Researcher: This site on the medium subunit of a Bacillota dehydratase mixes greasy side chains with charged loops and exposed backbone. A binder has to cover the nonpolar parts without stranding polar groups away from water. Ours is a helical minibinder of 93 residues.

Target sequence: MHASFDAPKPEIKVFHVRNAVPKDVITEILLGIEEEGLPYSVEEKDPDTALYLAYQAAEASHLGVGIGIDSSEIVLHHIKLKEDEPLFSISAQNTEENYRSIGANAARVIKRMPFKAL

Starting binder sequence: GFEKKLEKLKKEADKFDKAVEDNPDLEKKDRKDLDAIFLYLYSLAVGPKDKALAKKITKDISKSIKTLTKKGGDPKIINHLKIMKKDLHIIYN

Backbone model:
């Protein structure tokens, strides 16, 4: 019996535009999520805005949380928010600390823990 | 002081969130709007002072109070919204 056999895994989803940022930026964001102990997946996307990608990632996520990355911005979104009003938005040109923190905040919104400052 | 008032708002937001969660009769759109209010409040409470965000949240709360009152919505939820609106005003004005 295969009931729920193909059910998607509950993961925070990270969508990024192909070649929009160095791989180290993505790695720092993912380390932020991993340090908080929640599962995630990463998917490369055709060019679009970080805002659109973040909301699409949140929709695809069974945890309702998505990160979108373009060459200008990194956006953390939640499926329950208004599409044009994300939870956080930061410049894609940022510090390692802030990359780590927005990743951690993606997990913390699920865990209802205090957000790290950006 | 500011920190103590902010902690009071956070506690009221938690009670609000539970009241929303515990109400099985909320329409899907109303639940989404109320959940968004909670998440924005949570973000406000742990971020830097953001008067513009506080104003936006106040506007959203006012709209939800109006909508729910017209529908005869849950008085517990409406009361939490009113308290949070007052707390936001005290903290950011």
């Amino acid at each position: 019996m295969h009931a729920s056999f193909d059910a998607p895994k509950p993961e925070i989803k990270v969508f990024h535009v192909r070649n929009a940022v160095p791989k180290d930026v993505i790695t720092e964001i993912l380390l932020g999520i991993e340090e908080e102990g929640l599962p995630y997946s990463v998917e490369e996307k055709d060019p679009d805005t970080a805002l659109y990608l973040a909301y699409q990632a949140a929709e695809a996520s069974h945890l309702g949380v998505g990160i979108g990355i373009d060459s200008s911005e990194i956006v953390l979104h939640h499926i329950k928010l208004k599409e044009d009003e994300p939870l956080f938005s930061i410049s894609a040109q940022n510090t390692e600390e802030n990359y780590r923190s927005i990743g951690a905040n993606a997990a913390r919104v699920i865990k209802r823990m205090p957000f790290k400052a950006l | 002081g500011f920190e103590k008032k902010l902690e009071k708002l956070k506690k009221e937001a938690d009670k609000f969130d539970k009241a929303v969660e515990d109400n099985p009769d909320l329409e899907k759109k109303d639940r989404k709007d109320l959940d968004a209010i909670f998440l924005y409040l949570y973000s406000l409470a742990v971020g830097p002072k953001d008067k513009a965000l506080a104003k936006k949240i106040t506007k959203d709360i006012s709209k939800s109070i109006k909508t729910l009152t017209k529908k005869g919505g849950d008085p517990k939820i409406i009361n939490h919204l009113k308290i949070m609106k007052k707390d936001l005003h005290i903290i950011y004005n």

How do they meet?

Modeller: All structures and binding effects here come from computation, not measurement. The binder's second helix runs across target K80, L81 and F115. From the first helix, binder D17 forms a salt bridge with target R112, while the third helix faces target K82 and E85. Each trial mutates the working design, meaning the best binder so far, and is compared with it.

Researcher: Is D35→M/Y40→Q deleterious to binding?

Modeller: Yes, it is predicted to be deleterious. On the second helix, D35 pairs with target K80, while Y40 rests against target L81 and hydrogen-bonds to the loop carrying K82 and E85. The variant has no reliable pose, so losing the charge pair and the ring is only a plausible cause.

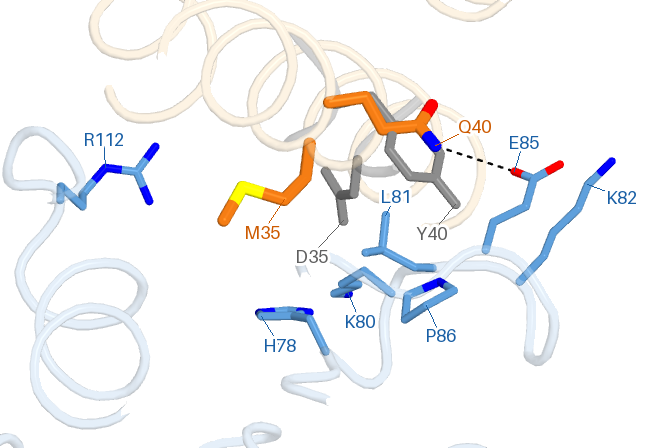
D35→M/Y40→Q, with old side chains gray, new ones orange, and target residues, including K80, L81 and E85, blue. Each close-up shows one of several predicted models, with close polar atoms joined by dashes; a bond that most other predictions lack is treated as absent in the text.

Researcher: Does Y40→Q/D60→A outperform the working design?

Modeller: No, it underperforms in the prediction, and its placement is uncertain. Besides losing the tyrosine, it gives up third-helix D60, which pairs with target K82 but sits near the like-charged E85. Any relief from that repulsion seems insufficient.

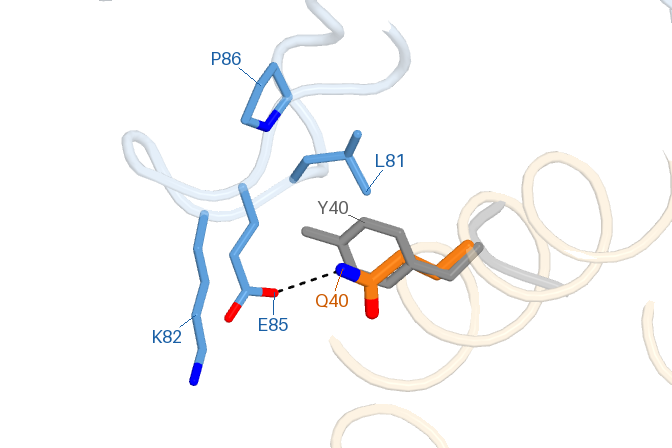
Y40→Q beside target L81, K82, E85 and P86.

Researcher: How does V46→Q/K56→W change affinity?

Modeller: It probably lowers it, going by the prediction. Second-helix V46 touches target P114 and F115, and third-helix K56 pairs with target E85. The mutations make a greasy contact polar and remove a charge, but no dependable pose shows which matters.

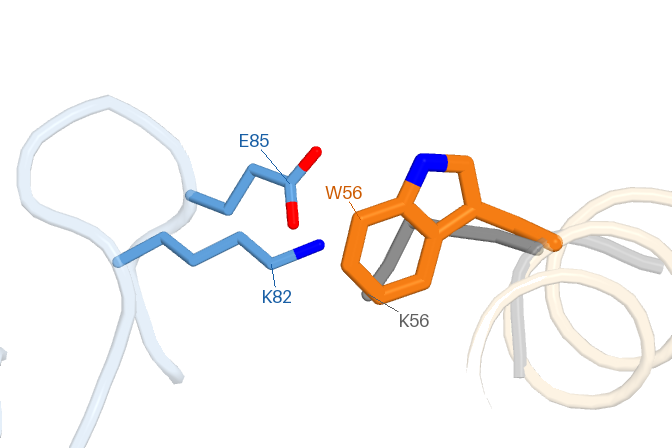
K56→W overlaid on the earlier pose, near target K82 and E85.

Researcher: Tell me if L39→W/Y40→E compromises binding.

Modeller: Yes, predicted binding is compromised. L39, on the second helix, nestles against target H78 and L81. Tryptophan may crowd that spot, and glutamate may repel target E85, though the new contacts cannot be placed with confidence.

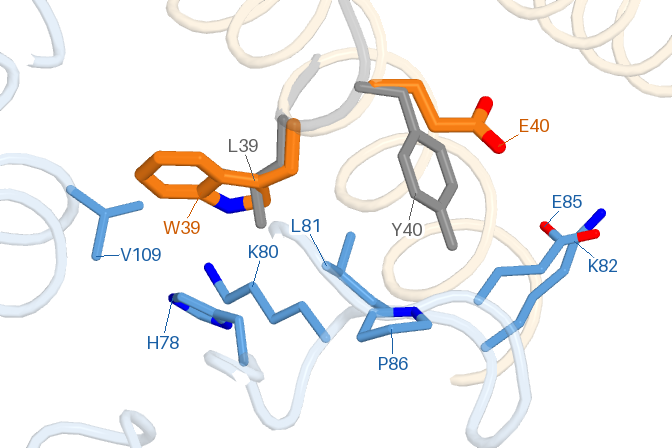
L39→W/Y40→E overlaid on the earlier pose, near target H78, L81 and E85.

Researcher: Is D35→Q/S43→E deleterious?

Modeller: Yes, the model finds it deleterious and settles on no clear pose. Glutamine cannot keep the salt bridge to target K80. Second-helix S43 only grazes target L87, F88 and F115, and a carboxylate could be costly to desolvate among those nonpolar groups.

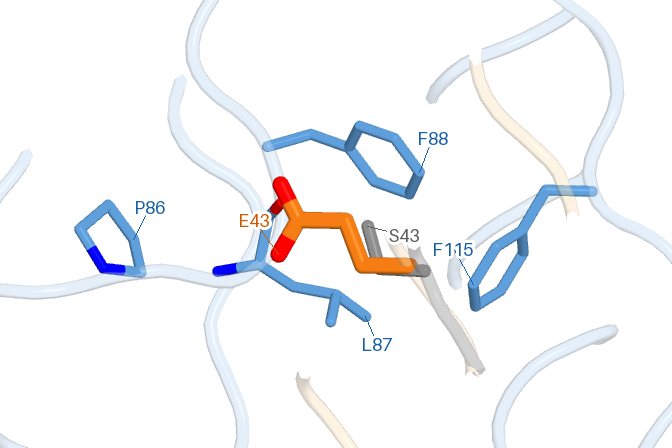
S43→E overlaid on the earlier pose, near target L87, F88 and F115.

Researcher: Does Y40→I/S43→W bind better than the working design?

Modeller: No, it is expected to underperform. Isoleucine stays greasy but cannot reproduce the tyrosine's hydrogen bonds, and tryptophan needs far more room than serine. Without a trustworthy pose, either remains a possible cause.

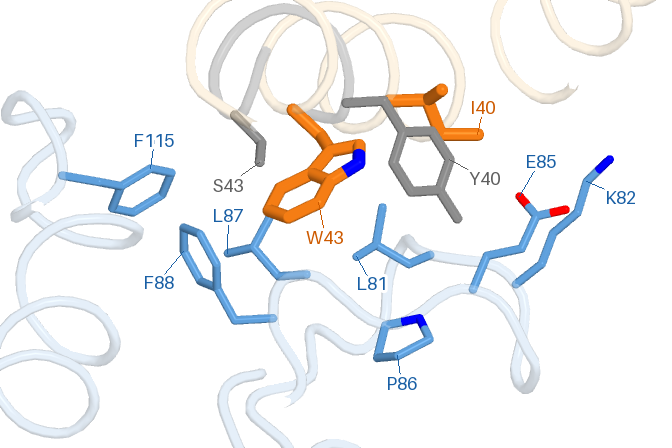
Y40→I/S43→W beside target L81, E85, L87 and F88.

Researcher: What does L39→W/Y40→S do to affinity?

Modeller: It lowers predicted affinity, again leaving the binding geometry unresolved. Serine is probably too short to replace tyrosine against target L81 and E85, and tryptophan may fit poorly by target H78. The starting binder remains the working design.

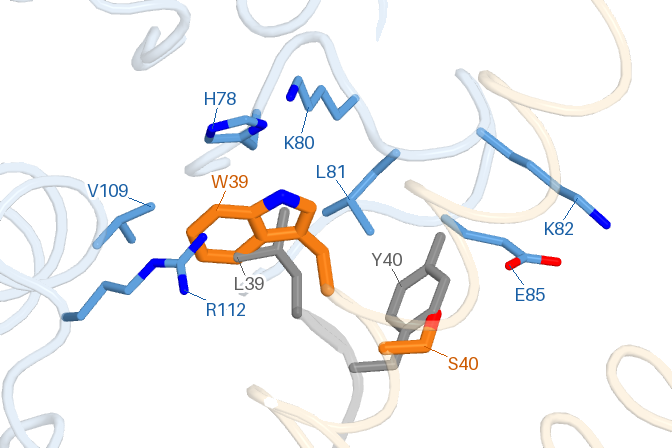
L39→W/Y40→S beside target H78, L81 and E85.

Researcher: Tell me if K32→T/Y42→K compromises binding.

Modeller: It doesn't; it greatly strengthens predicted binding, and both second-helix mutations are carried forward. T32 touches target K80 as the lysine does, but without placing like charges together. K42 keeps the tyrosine's contact with target F115 and adds a hydrogen bond to the backbone of target M113. Lysine suits such a spot because its hydrocarbon stem can pack while its tip donates to a carbonyl. Binder F38 loses contact with target R112. This trial cannot divide the credit between the mutations.

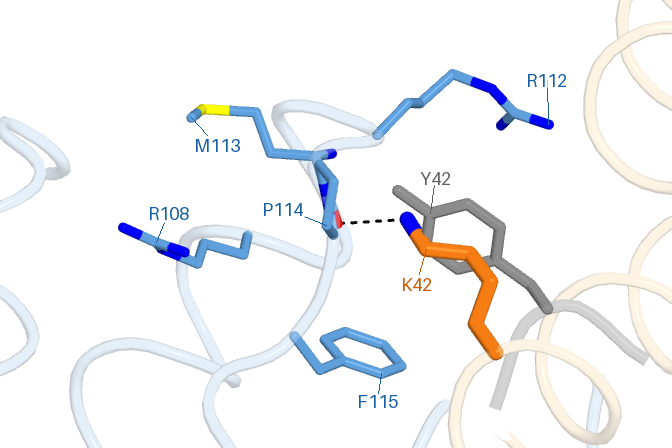
Y42→K beside target R112, M113 and F115.

Researcher: Is L39→Y deleterious?

Modeller: Yes, severely so in the prediction. Tyrosine retains the contacts with target H78 and L81, reaches V109 and hydrogen-bonds to R112. Binder D35 and F38 also gain contacts with that arginine. These additions don't explain the loss, and they show that more contact need not mean a better fit.

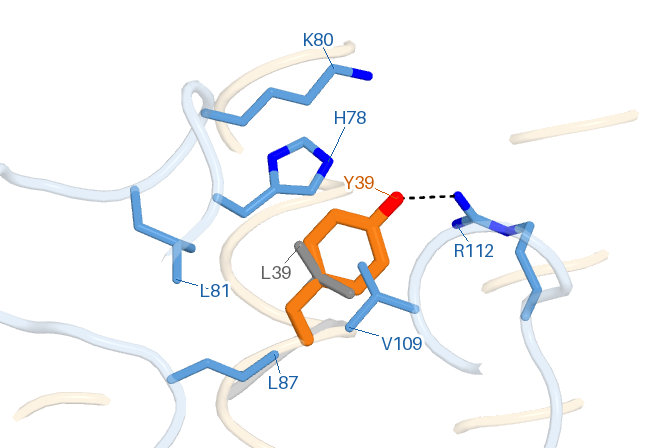
L39→Y among target H78, L81, V109 and R112.

Researcher: Does T32→E/A36→Y outperform the working design?

Modeller: No, it is predicted to underperform badly, with no convincing pose. T32 lies against target K80, and second-helix A36 just brushes target K80 and L81. Glutamate might seem a natural partner for that lysine, but the accompanying tyrosine may not fit. Neither mutation is tested alone.

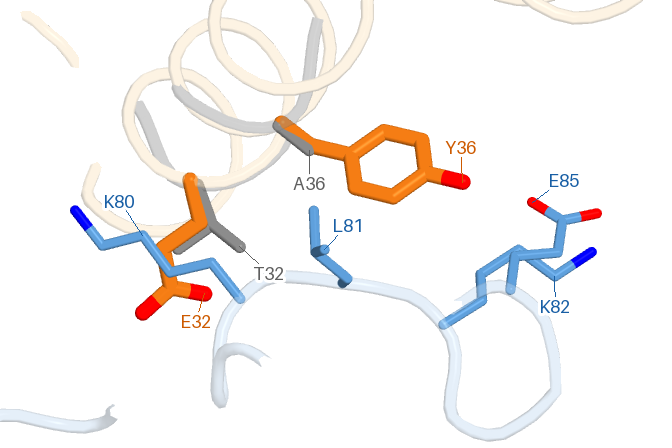
T32→E/A36→Y overlaid on the earlier pose, near target K80 and L81.

Researcher: How does S43→K change affinity?

Modeller: It raises computed affinity and joins the working design. By now S43 already touches target L87 and F88 and hydrogen-bonds to the L87 backbone. Lysine does the same, while binder Y40 stops packing against target E85. The longer chain may cover the nonpolar patch better, but the contacts alone don't account for the gain.

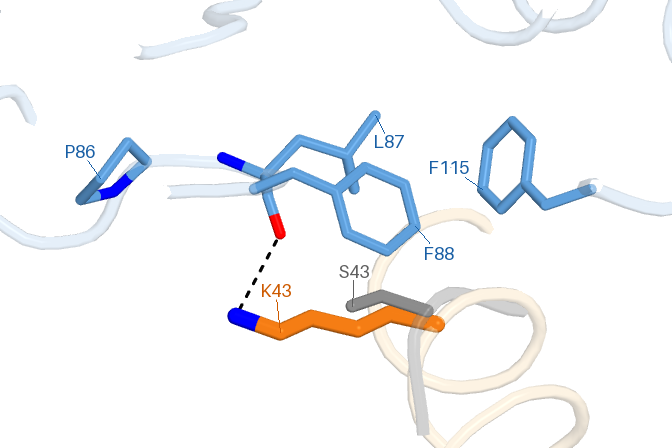
S43→K beside target L87 and F88.

Researcher: Tell me if D17→E compromises binding.

Modeller: No, modelled binding is intact and about the same. Glutamate preserves the salt bridge to target R112 and adds some packing against it, suggesting that either acid can serve. The working design keeps D17.

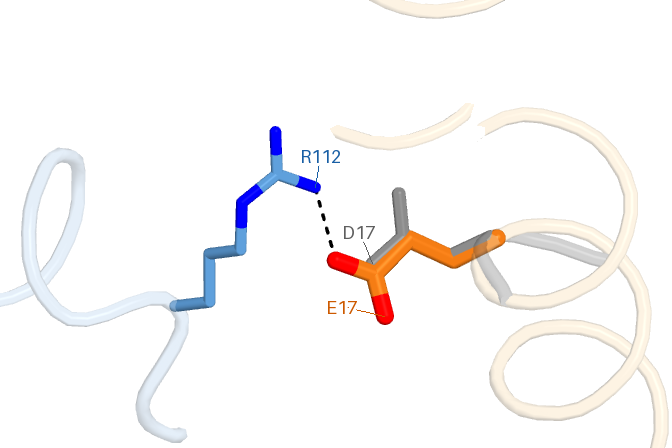
D17→E beside target R112.

Researcher: Is K42→L deleterious?

Modeller: Yes, it is computed to be deleterious. Leucine still touches target F115 but loses the hydrogen bond to the M113 backbone. New contacts from binder F38 to target R112 and binder L39 to target V109 don't compensate. Since this mutation comes alone, it suggests that lysine's polar tip matters here.

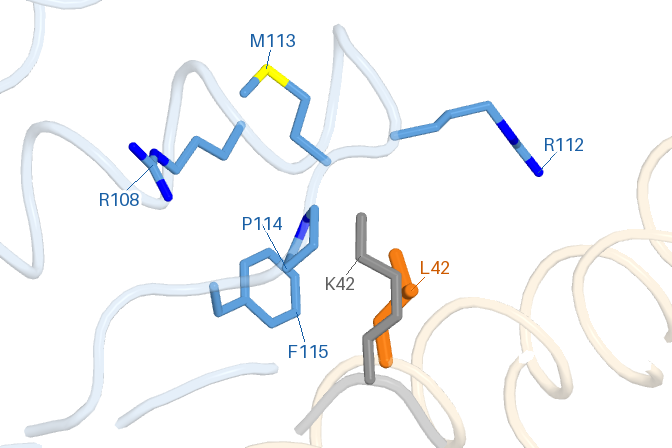
K42→L beside target M113 and F115.

Researcher: Does D35→E/K43→Y outperform the working design?

Modeller: No, its predicted binding falls far short, and the pose is unreliable. Glutamate keeps the charge facing target K80 but changes its reach. Tyrosine puts a rigid ring where flexible lysine meets target L87 and F88. Either could upset the fit.

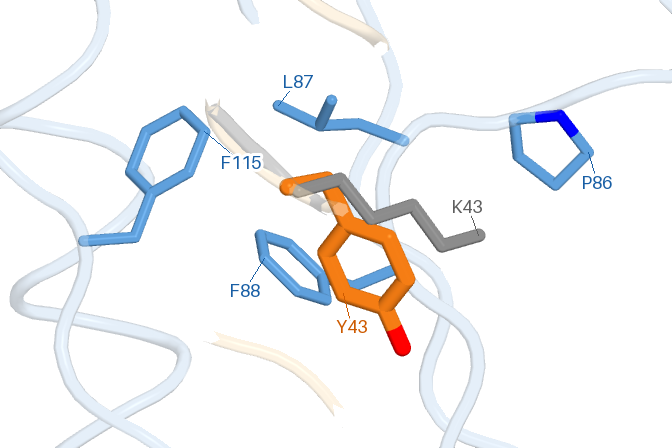
K43→Y overlaid on the earlier pose, near target L87, F88 and F115.

Researcher: How does K42→I/V46→I change affinity?

Modeller: It sharply lowers modelled affinity. I42 touches target F115 but lacks the bond to M113. V46 in the working design contacts target F88, F115, K116 and A117, whereas I46 retains only F115. Binder K43 also loses target F88. The extra bulk may hold the helix away, compounding the missing hydrogen bond.

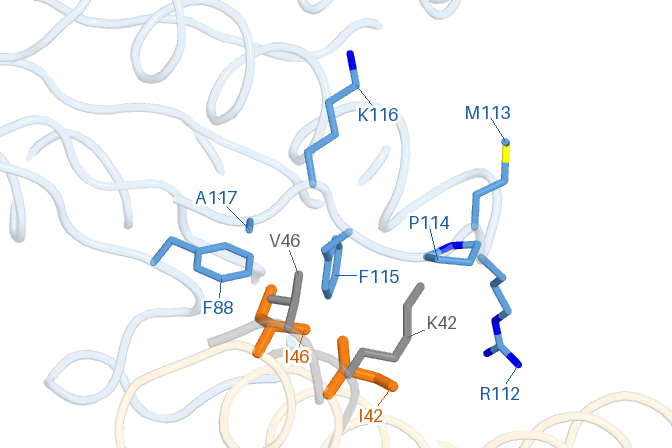
K42→I/V46→I among target F88, M113, F115 and A117.

Researcher: Tell me if L39→I/Y40→A compromises binding.

Modeller: Yes, binding is expected to suffer. I39 keeps target H78 and L81 and adds L87 and V109. A40, however, makes no lasting contact, giving up both target L81 and the hydrogen bond to the E85 backbone. That loss is a likely cause, although isoleucine may contribute.

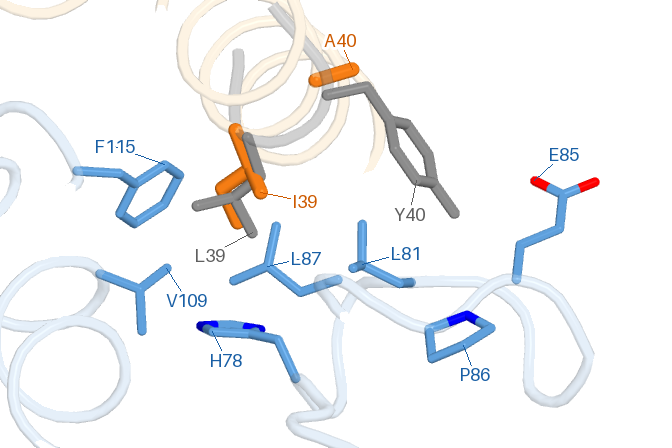
L39→I/Y40→A among target H78, L81, E85, L87 and V109.

Researcher: Is Y40→R/V46→T deleterious?

Modeller: Yes, according to the prediction. R40 preserves the tyrosine's contacts and adds a salt bridge to target E85. Binder E21 also pairs with target R112, and binder K42 bonds to the backbone of target R108. Yet T46 touches only target F115, losing F88, K116 and A117. Threonine is about valine's size but polar, so the added polar contacts may fail to repay lost nonpolar packing.

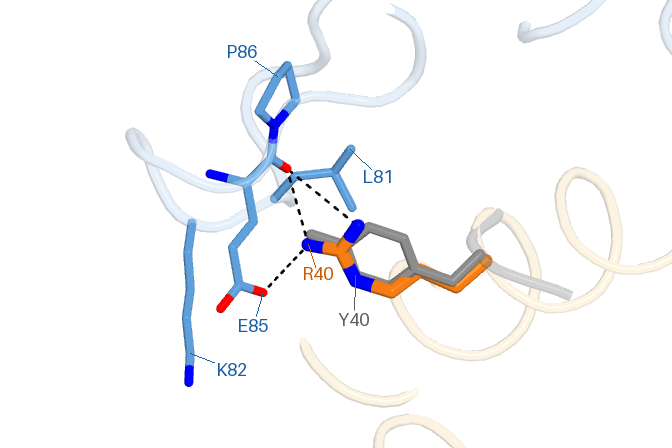
Y40→R beside target L81, K82 and E85.

Researcher: Does E21→V/G47→M outperform the working design?

Modeller: Yes, it is predicted to outperform it, and both mutations are kept. Neither E21, on the first helix, nor G47, in a loop, has a steady target contact. V21 only skims target R112, and M47 lightly brushes target F88. Such faint contacts leave the gain unexplained, and neither mutation can be singled out.

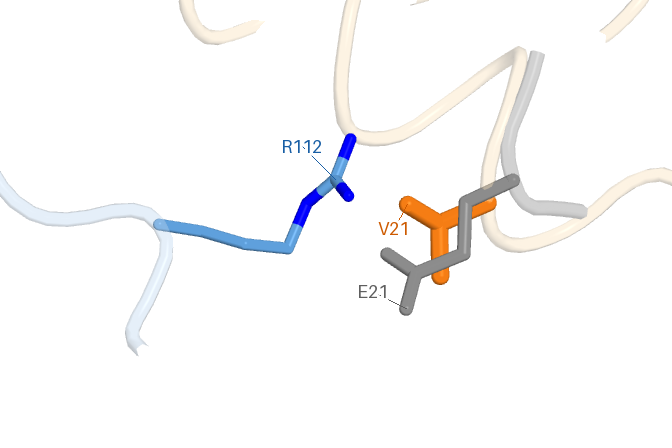
E21→V beside target R112.

Researcher: Which design is best overall?

Modeller: The one carrying E21→V/K32→T/Y42→K/S43→K/G47→M, which is predicted to bind far better than the start, with a confidently modelled interface.

Final binder sequence: GFEKKLEKLKKEADKFDKAVVDNPDLEKKDRTDLDAIFLYLKKLAVMPKDKALAKKITKDISKSIKTLTKKGGDPKIINHLKIMKKDLHIIYN

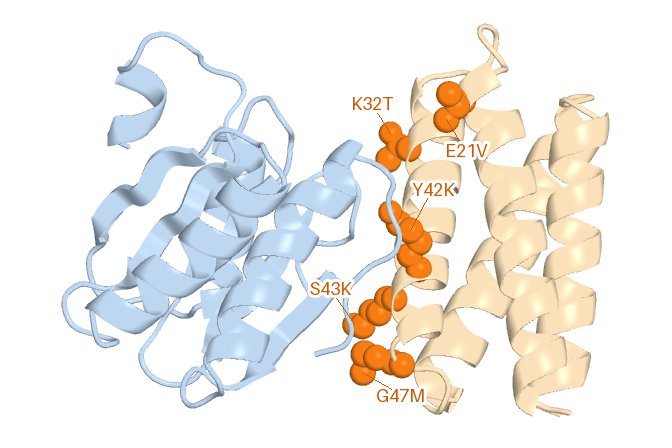
The whole final complex, with the target pale blue, the binder pale orange, and side chains that differ from the start as orange spheres.

Researcher: What does this target want from a binder?

Modeller: The predictions favor a central helix that combines compact nonpolar packing with hydrogen bonds to the target's backbone. Binder L39 fits against target H78, L81 and V109, and binder V46 against target F88, F115 and A117. Between them sit side chains that both pack and donate a hydrogen bond. Binder Y40 covers target L81 and bonds to the E85 backbone, binder K42 covers target F115 and bonds to the M113 backbone, and binder K43 covers target L87 and F88 and bonds to the L87 backbone.

Around that core, the predictions favor complementary charges: an acid at binder position 17 for target R112, binder D35 for target K80 and R112, and binder K56 for target E85. Neutral threonine at binder position 32 and nonpolar residues at 21 and 47 belong to the favored design, though their separate effects are unknown.

The clearest things to avoid are tyrosine at binder position 39 and leucine in place of lysine at 42. Replacing binder D35, Y40 or V46, or putting large rings at 36 or 43, also lowers predicted binding, but always alongside another mutation, so those warnings are less certain.